The target is a bacterial GNAT family acetyltransferase.

Target sequence: MWPEMDLDYVKLKDDDEGTHFGLFEGEQLIAVVSLFVNGEEAQFRKFATLTSHQNRGYGSRLLTYMLGEAERSGVKRIYCNARSGKASFYEKFGFTVTEQTFAKGGKDYIVMERFFEAS

Starting design, a nanobody numbered sequentially along its chain: QVQLQESGGGLVQAGGSLRLSCTTSGLTDDIIYMSWFRQAPGEEREFVGAITLFRGRADYADSVKGRFTISRDNAKNTFYLQMNSLKTEDTAVYYCAADVFDRVREYYLSLYWGQGTQVTVSS

Backbone model:
């Protein structure tokens, strides 16, 4: 089991407004992600896969499920704050890097975004 | 509950082909993903490929792209892994898995596994 899903998860006052997705194997929660929708835009946060299950496609399938639900609900743009070293992972799901970067907690992030339904 | 049973494993020469089957039973309408994994002796279980049931989109590990194809037969509740151009490094126990809607928690999935079928590729 991973240590904590995210310290912000316990401290966020708007956590109850998000949609929380998860993947169980038996009674063990092995992957999670949270989706926050505002109009036609959304952010996902707290995407985590149990360390022992990383790089085995579990997180990818949960992320695909969450992206499908976002699209079905009318979201047109979804974004996340990706660790700079993880951009190639999200590019597999149609995300592209933006010019928005920042540092937090000694870590470097880049905002990545995806648009649904290219018209 | 969903039950999964693989079949079709065996011994095949390098360059050959083999088709694995995964028969599903139980609450199959709740399945949203079917996937194949494999595990060679002494190694961790490795993702091979997956297919979404709603849109039929398949995705594959780089090591098998262009050689392996996932398909389904809804009438038989069966999913297939067609393996072509087999290599000795494809030798493993192959598992099918299903990601299924959790009946209790909205937006949660539960992962179910089959028992595995052995594929041995000889040089």
């Amino acid at each position: 089991m991973w240590p904590e899903m995210d310290l912000d998860y316990v401290k966020l006052k708007d956590d109850d407004e998000g949609t929380h997705f998860g993947l169980f194997e038996g009674e063990q929660l092995i992957a999670v992600v949270s989706l926050f929708v505002n109009g036609e835009e959304a952010q996902f946060r707290k995407f985590a896969t149990l360390t022992s299950h990383q790089n085995r496609g579990y997180g990818s399938r949960l992320l695909t499920y969450m992206l499908g639900e976002a699209e079905r609900s009318g979201v047109k743009r979804i974004y996340c704050n990706a660790r700079s070293g993880k951009a190639s992972f999200y590019e597999k799901f149609g995300f592209t890097v933006t010019e928005q970067t920042f540092a937090k907690g000694g870590k470097d992030y880049i905002v990545m975004e995806r648009f649904f339904e290219a018209s | 509950q969903v039950q999964l049973q693989e079949s079709g494993g065996g011994l095949v020469q390098a360059g050959g082909s083999l088709r694995l089957s995964c028969t599903t039973s139980g609450l199959t309408d709740d399945i949203i993903y079917m996937s194949w994994f494999r595990q060679a002796p002494g190694e961790e279980r490795e993702f091979v490929g997956a297919i979404t049931l709603f849109r039929g989109r398949a995705d594959y590990a780089d090591s098998v792209k262009g050689r392996f194809t996932i398909s389904r037969d809804n009438a038989k509740n069966t999913f297939y892994l067609q393996m072509n151009s087999l290599k000795t490094e494809d030798t493993a126990v192959y598992y099918c898995a299903a990601d299924v809607f959790d009946r209790v928690r909205e937006y949660y999935l539960s992962l179910y596994w089959g028992q595995g079928t052995q594929v041995t590729v000889s040089s």

Every structure and every change in binding described here comes from a computational model that scores predicted interfaces; none has been measured.

Trial 1 makes the substitution p.Glu106Pro in CDR3 of the binder. In the starting design, Glu106 sits at the margin of the interface, with only slight contact to the target's His20. The substitution is predicted to be tolerated, with no clear change, and the starting design remains the best design so far. Pro106 keeps the same marginal contact with His20. The likely reason is that the side chain at this position does little at the interface, so exchanging a charged residue for a compact, nonpolar one costs little.

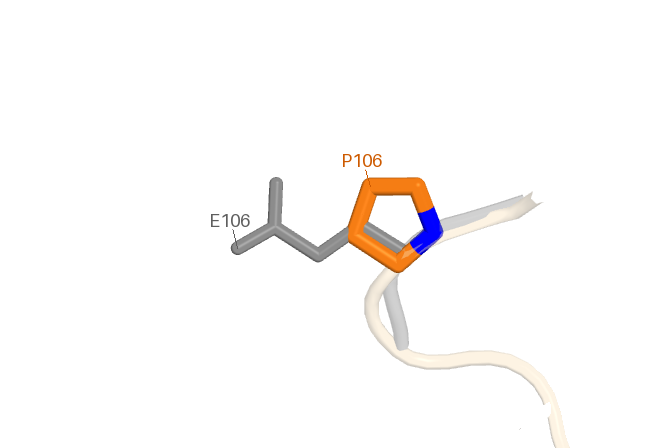
Close-up of p.Glu106Pro, with the old side chain in gray and the new one in orange; target residues would be blue, but none is close enough to be drawn. The close-ups each come from a single predicted structure, whose polar contacts are dashed; the discussion ignores those that don't recur across predictions.

Trial 2 tests p.Tyr107Gly, one residue further along CDR3. Tyr107 packs against the target's Thr19, Phe21 and Glu69, while its backbone hydrogen-bonds with the backbone of Gly22. The substitution is predicted to be severely damaging, and the starting design is retained. With Gly107 the model no longer finds a reliable placement for the binder, so there are no new contacts to compare. Glycine has no side chain to replace the aromatic ring, and the loss of that packing is a plausible cause in this starting design.

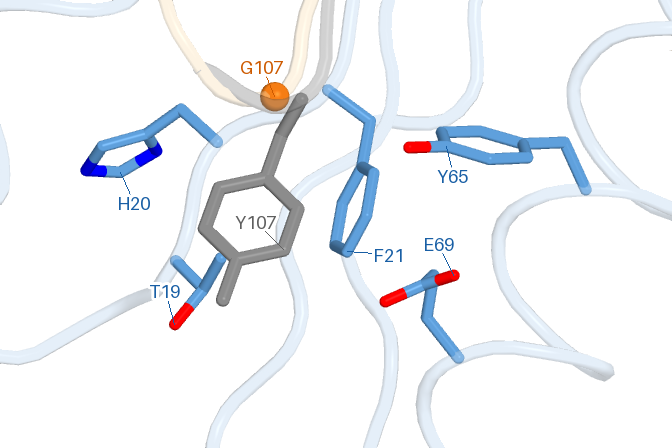
Close-up of p.Tyr107Gly, with the target's Thr19, His20, Phe21, Tyr65 and Glu69.

Trial 3 makes p.Leu111Glu, near the end of CDR3. Leu111 packs against the target's Glu25 and Tyr58, and its backbone pairs with that of Phe24. The variant comes out far behind in the prediction, and the starting design stays in place. No trustworthy pose is recovered for Glu111. The chemistry offers a likely reason: the substitution replaces a hydrophobic side chain with a negatively charged one beside the target's own acidic Glu25, where repulsion is to be expected.

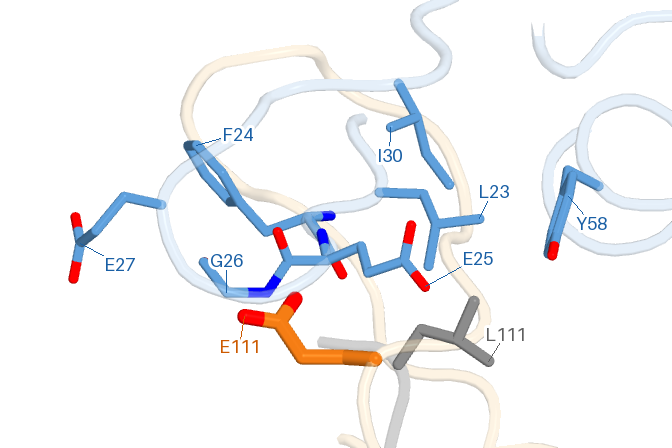
Close-up of p.Leu111Glu, the variant laid onto the earlier design's pose, with the target's Leu23, Phe24, Glu25, Gly26, Glu27, Ile30 and Tyr58.

Trial 4 combines two substitutions, p.Tyr33Phe in CDR1 and p.Phe54Arg in CDR2. Tyr33 packs on the target's Arg61 and Thr64, and its side chain hydrogen-bonds to the backbone of Arg61 and Tyr65. Phe54 makes only slight contact with Arg72. Together the two changes are computed to be favorable, by a plain margin, and both are carried forward. Phe33 gives up the hydrogen bonds but still packs on Arg61 and Thr64, and now on Tyr65 as well. Arg54 forms a salt bridge with Glu69, although it also lies near the like-charged Arg72. The new charge pairing may outweigh the lost hydrogen bonds, but the trial does not separate the two contributions.

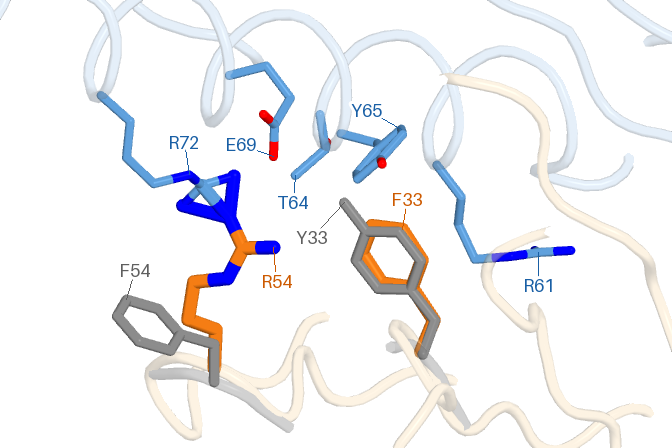
Close-up of p.Tyr33Phe and p.Phe54Arg, with the target's Arg61, Thr64, Tyr65, Glu69 and Arg72.

Trial 5 adds p.Ala50Asp in CDR2 and p.Arg105Leu in CDR3 to the best design so far. Ala50 lies at the edge of the target's Arg61, and Arg105 packs on Phe24. The modelled interface deteriorates badly, and neither change is kept. The model has no dependable pose for the pair. An aspartate near Arg61 would bring opposite charges together, so the contacts alone do not explain the result, nor do they show which substitution is responsible.

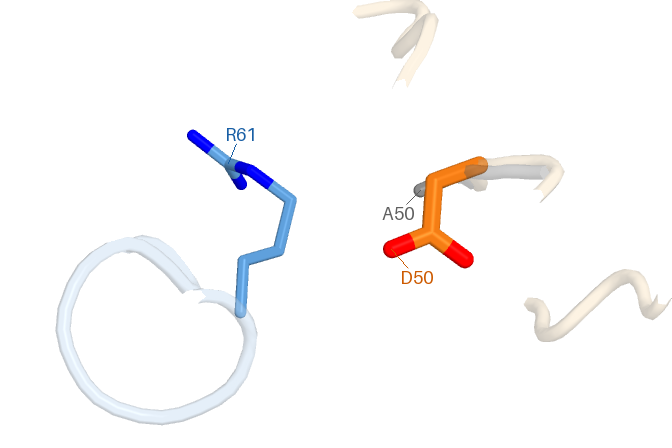
Close-up of p.Ala50Asp, the variant laid onto the earlier design's pose, with the target's Arg61.

Trial 6 joins p.Phe33Tyr, which restores the original CDR1 residue, to p.Arg105Leu. Before the change, Phe33 packs on the target's Arg61, Thr64 and Tyr65, and Arg105 packs on Phe24. The double variant is predicted to be strongly damaging, so Phe33 and Arg105 both stay. Again the binder cannot be placed with confidence. Tyr33 is accommodated in the starting design, so tyrosine is not inherently incompatible with this site; the loss of the positive charge at position 105 may matter, but the pairing leaves that unproven.

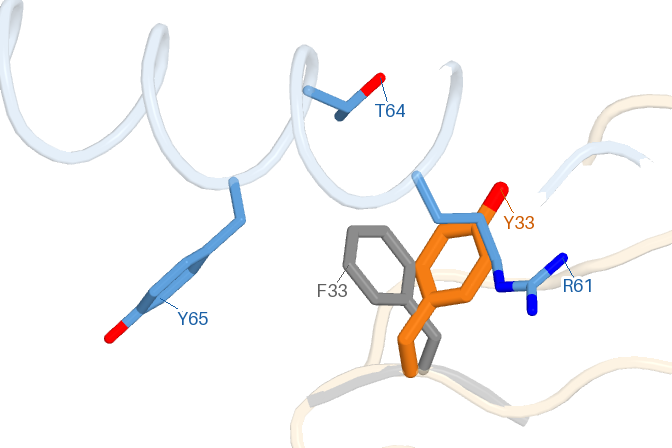
Close-up of p.Phe33Tyr, the variant laid onto the earlier design's pose, with the target's Arg61, Thr64 and Tyr65.

Trial 7 pairs p.Arg54Asn in CDR2 with p.Arg105Val in CDR3. Arg54 holds the salt bridge with the target's Glu69, close to Arg72, while Arg105 packs on Phe24. This combination also falls far behind in the prediction, and the best design so far is unchanged. There is no credible pose from which to read new contacts. Asparagine carries no charge and cannot keep the salt bridge with Glu69, which may contribute, but the simultaneous change at 105 prevents a firm assignment.

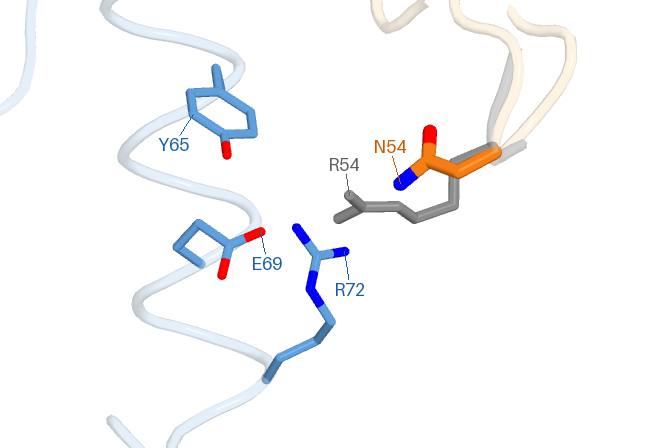
Close-up of p.Arg54Asn, the variant laid onto the earlier design's pose, with the target's Tyr65, Glu69 and Arg72.

Trial 8 places p.Tyr107Gly in the design that now carries Phe33 and Arg54. Here Tyr107 packs on the target's Thr19 and Phe21, and its backbone pairs with Gly22. The substitution is predicted to be tolerated, with little change either way, and Tyr107 is kept. Gly107 loses the side-chain packing but retains the backbone hydrogen bonding with Gly22. That surviving link may be enough in this background, in contrast to the starting design.

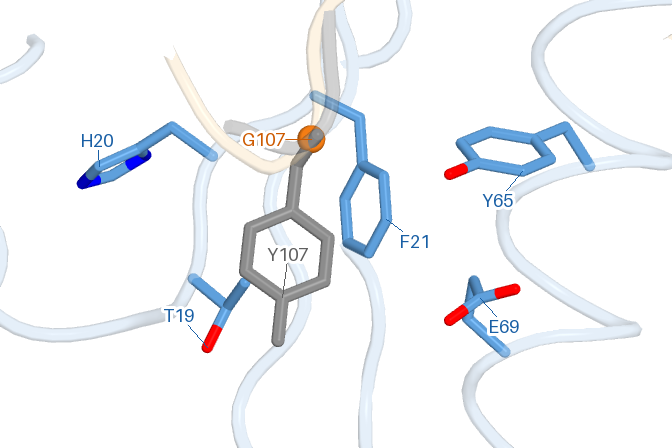
Close-up of p.Tyr107Gly in the design with Phe33 and Arg54, with the target's Thr19, His20, Phe21, Tyr65 and Glu69.

Trial 9 makes p.Thr52Glu in CDR2. Thr52 has no steady contact with the target. The substitution comes out plainly ahead in the prediction, and Glu52 is carried forward. Yet the new side chain only grazes the target's Thr64, and Phe33 no longer packs on Tyr65. These contacts do not account for the improvement.

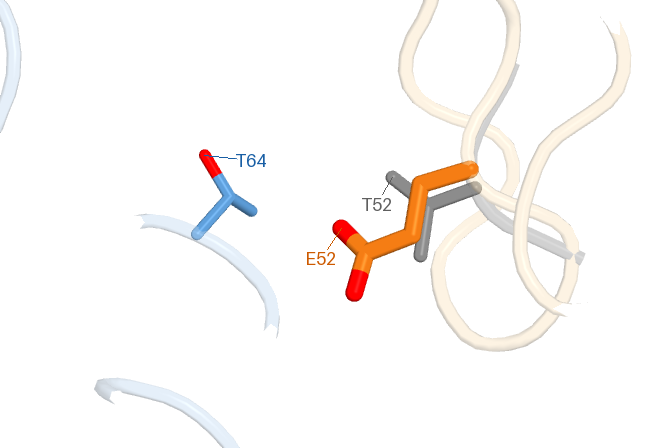
Close-up of p.Thr52Glu, with the target's Thr64.

Trial 10 examines p.Tyr107Gly in the presence of Glu52. Tyr107 still packs on the target's Thr19 and Phe21 and pairs through its backbone with Gly22. The computed effect is neutral, and the best design so far keeps its tyrosine. As in trial 8, Gly107 preserves the backbone pairing and loses the packing, which suggests that the side chain is dispensable in this background too.

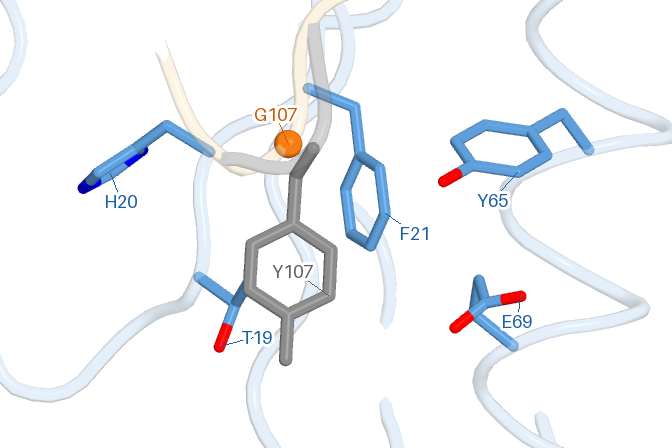
Close-up of p.Tyr107Gly in the design with Glu52, with the target's Thr19, His20, Phe21, Tyr65 and Glu69.

Trial 11 introduces p.Ser110Tyr in CDR3. Ser110 makes only light contact with the target's Leu23 and Phe24. The variant is predicted to be about equal to its parent, and Ser110 remains. Tyr110 packs on Phe24, and the binder's Tyr108 gains packing on His20, but Arg105 loses its packing on Phe24. These gains and losses may roughly cancel.

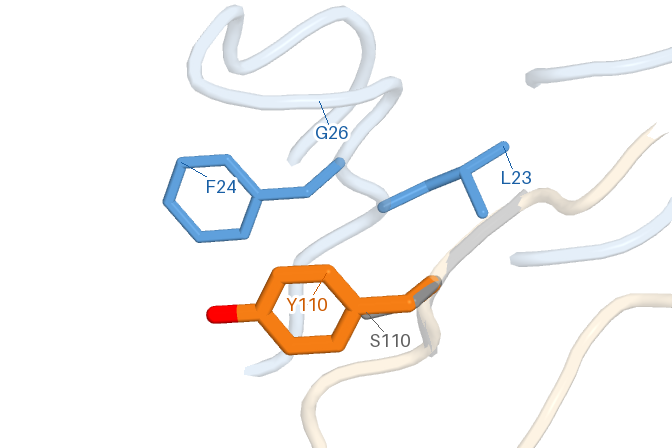
Close-up of p.Ser110Tyr, with the target's Leu23, Phe24 and Gly26.

Trial 12 makes p.Phe101Arg in CDR3. Phe101 packs on the target's Tyr65 in the starting design, but in the best design so far it only skims that residue. The modelled interface plainly improves, and Arg101 is carried forward. The arginine has the same slight contact with Tyr65, so the listed contacts give no reason for the gain.

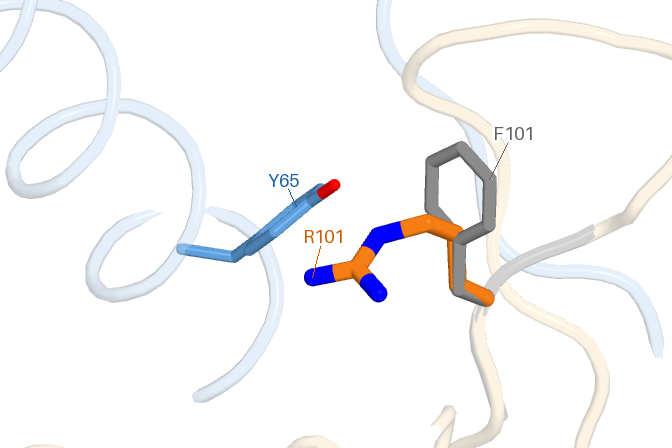
Close-up of p.Phe101Arg, with the target's Tyr65.

Trial 13 returns to position 110 with p.Ser110Asp. The serine touches the target's Leu23 and Phe24 only lightly. The substitution is computed to be neutral, and serine is retained. Asp110 keeps the same light contacts, consistent with a position where side-chain charge has little influence.

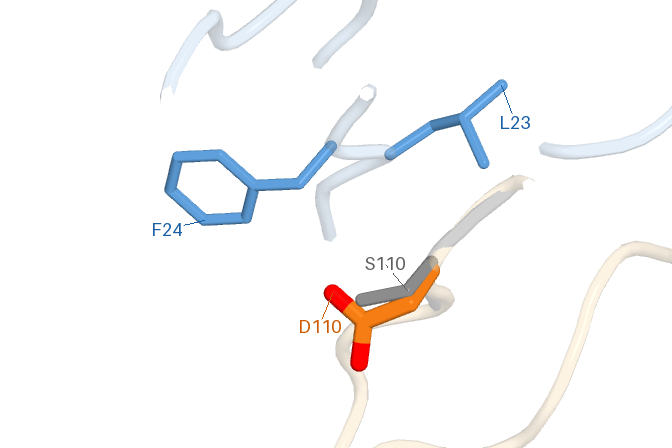
Close-up of p.Ser110Asp, with the target's Leu23 and Phe24.

Trial 14 tests p.Glu106Gln, at the CDR3 position whose side chain lies at the fringe of the target's His20. The outcome is predicted to be essentially level, and Glu106 stays. Gln106 has the same slight contact. Removing the negative charge while keeping a similar size makes no clear difference, in line with a peripheral role.

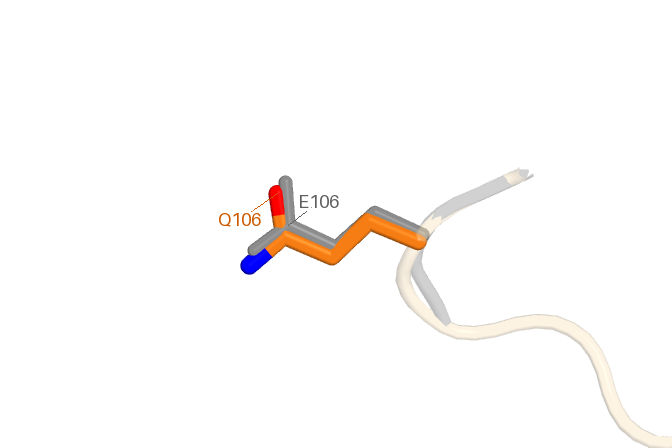
Close-up of p.Glu106Gln; no target residue is close enough to be drawn.

Trial 15 combines p.Glu52Asp in CDR2 with p.Leu109Tyr in CDR3. Glu52 grazes the target's Thr64; Leu109 packs on Tyr65 and pairs through its backbone with Gly22 and Phe24. The pair is computed to be unfavorable, by a plain margin, and both original residues are kept. Asp52 still grazes Thr64. Tyr109 retains the backbone pairing, packs on Leu23, Leu62 and Tyr65, and hydrogen-bonds through its side chain to the backbone of Leu62. Elsewhere, Ala50 packs on Arg61 and Arg54 engages Tyr65 and Glu69, but the salt bridge between the binder's Arg55 and the target's Glu71 disappears. That loss may contribute, though the trial cannot say which substitution matters more.

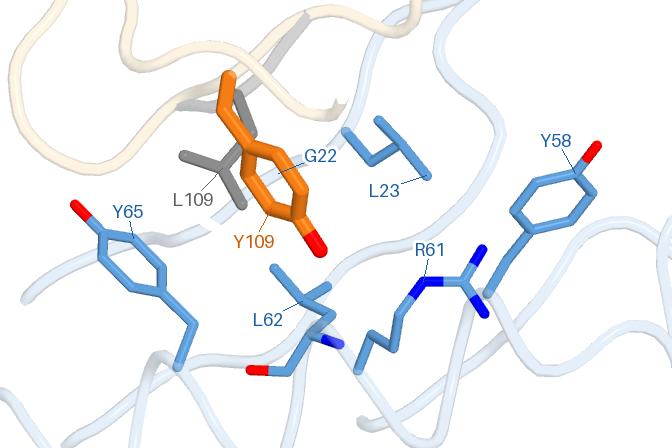
Close-up of p.Leu109Tyr, with the target's Gly22, Leu23, Tyr58, Arg61, Leu62 and Tyr65.

Trial 16 makes p.Ile32Leu in CDR1, where Ile32 packs on the target's Tyr65. The substitution is predicted to be tolerated without clear gain, and isoleucine remains. Leu32 still packs on Tyr65, and the backbone of the binder's Arg45 gains a hydrogen bond to Arg56. The two side chains are similar in size and equally nonpolar, which probably explains the small effect.

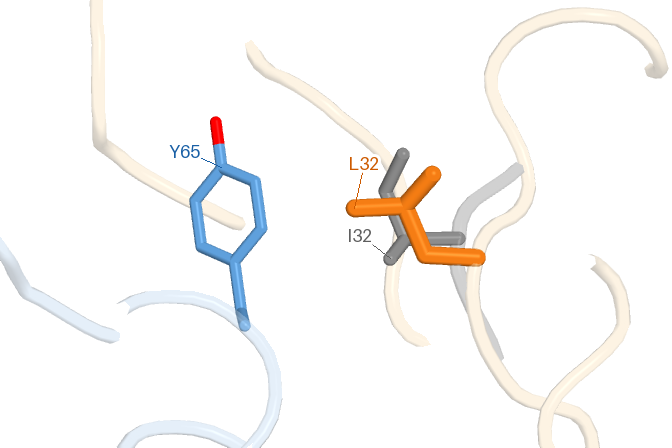
Close-up of p.Ile32Leu, with the target's Tyr65.

The overall best is therefore the design from trial 12, which carries p.Tyr33Phe, p.Thr52Glu, p.Phe54Arg and p.Phe101Arg and is predicted to be far better than the starting design.

Final design: QVQLQESGGGLVQAGGSLRLSCTTSGLTDDIIFMSWFRQAPGEEREFVGAIELRRGRADYADSVKGRFTISRDNAKNTFYLQMNSLKTEDTAVYYCAADVRDRVREYYLSLYWGQGTQVTVSS

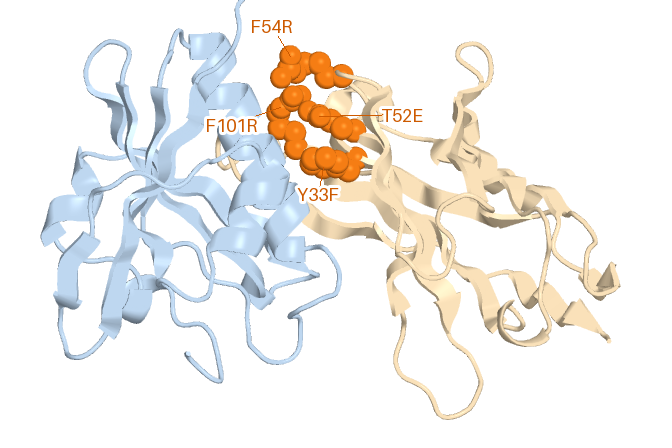
The whole final complex, with the target in pale blue, the binder in pale orange and the side chains that differ from the start as orange spheres.

Taken together, the predictions favor a binder whose CDR3 backbone pairs with the target strand around Gly22 and Phe24, through positions 107, 109 and 111. Position 111 needs a hydrophobic side chain against Tyr58 and Glu25, and a negative charge there should be avoided. Leucine at 109 is the safer choice, although tyrosine was tried only alongside p.Glu52Asp. Tyrosine at 107 packs well, but its importance depends on the background: glycine is severely damaging in the starting design and tolerated once Phe33 and Arg54 are present.

Around the target's Arg61, Thr64 and Tyr65, an aromatic residue at 33 and a branched or linear aliphatic one at 32 suit the surface. Arginine at 54 is favored together with Phe33, possibly because of the acidic Glu69, though Arg72 nearby tempers that reading. Glutamate at 52 and arginine at 101 are each favored on their own evidence, for reasons the contacts do not reveal.

Arginine at 105 is best kept: all three combinations that replace it with leucine or valine fail badly, although none tests it alone, and trial 11 shows that its packing on Phe24 can be lost without clear harm. Positions 106 and 110 tolerate varied side chains and offer little leverage. The final model also places the binder's Asp99 against Arg61, Glu44 against Arg56 and Arg55 against Glu71; these opposite-charge pairs look worth preserving, but no trial changes those residues directly.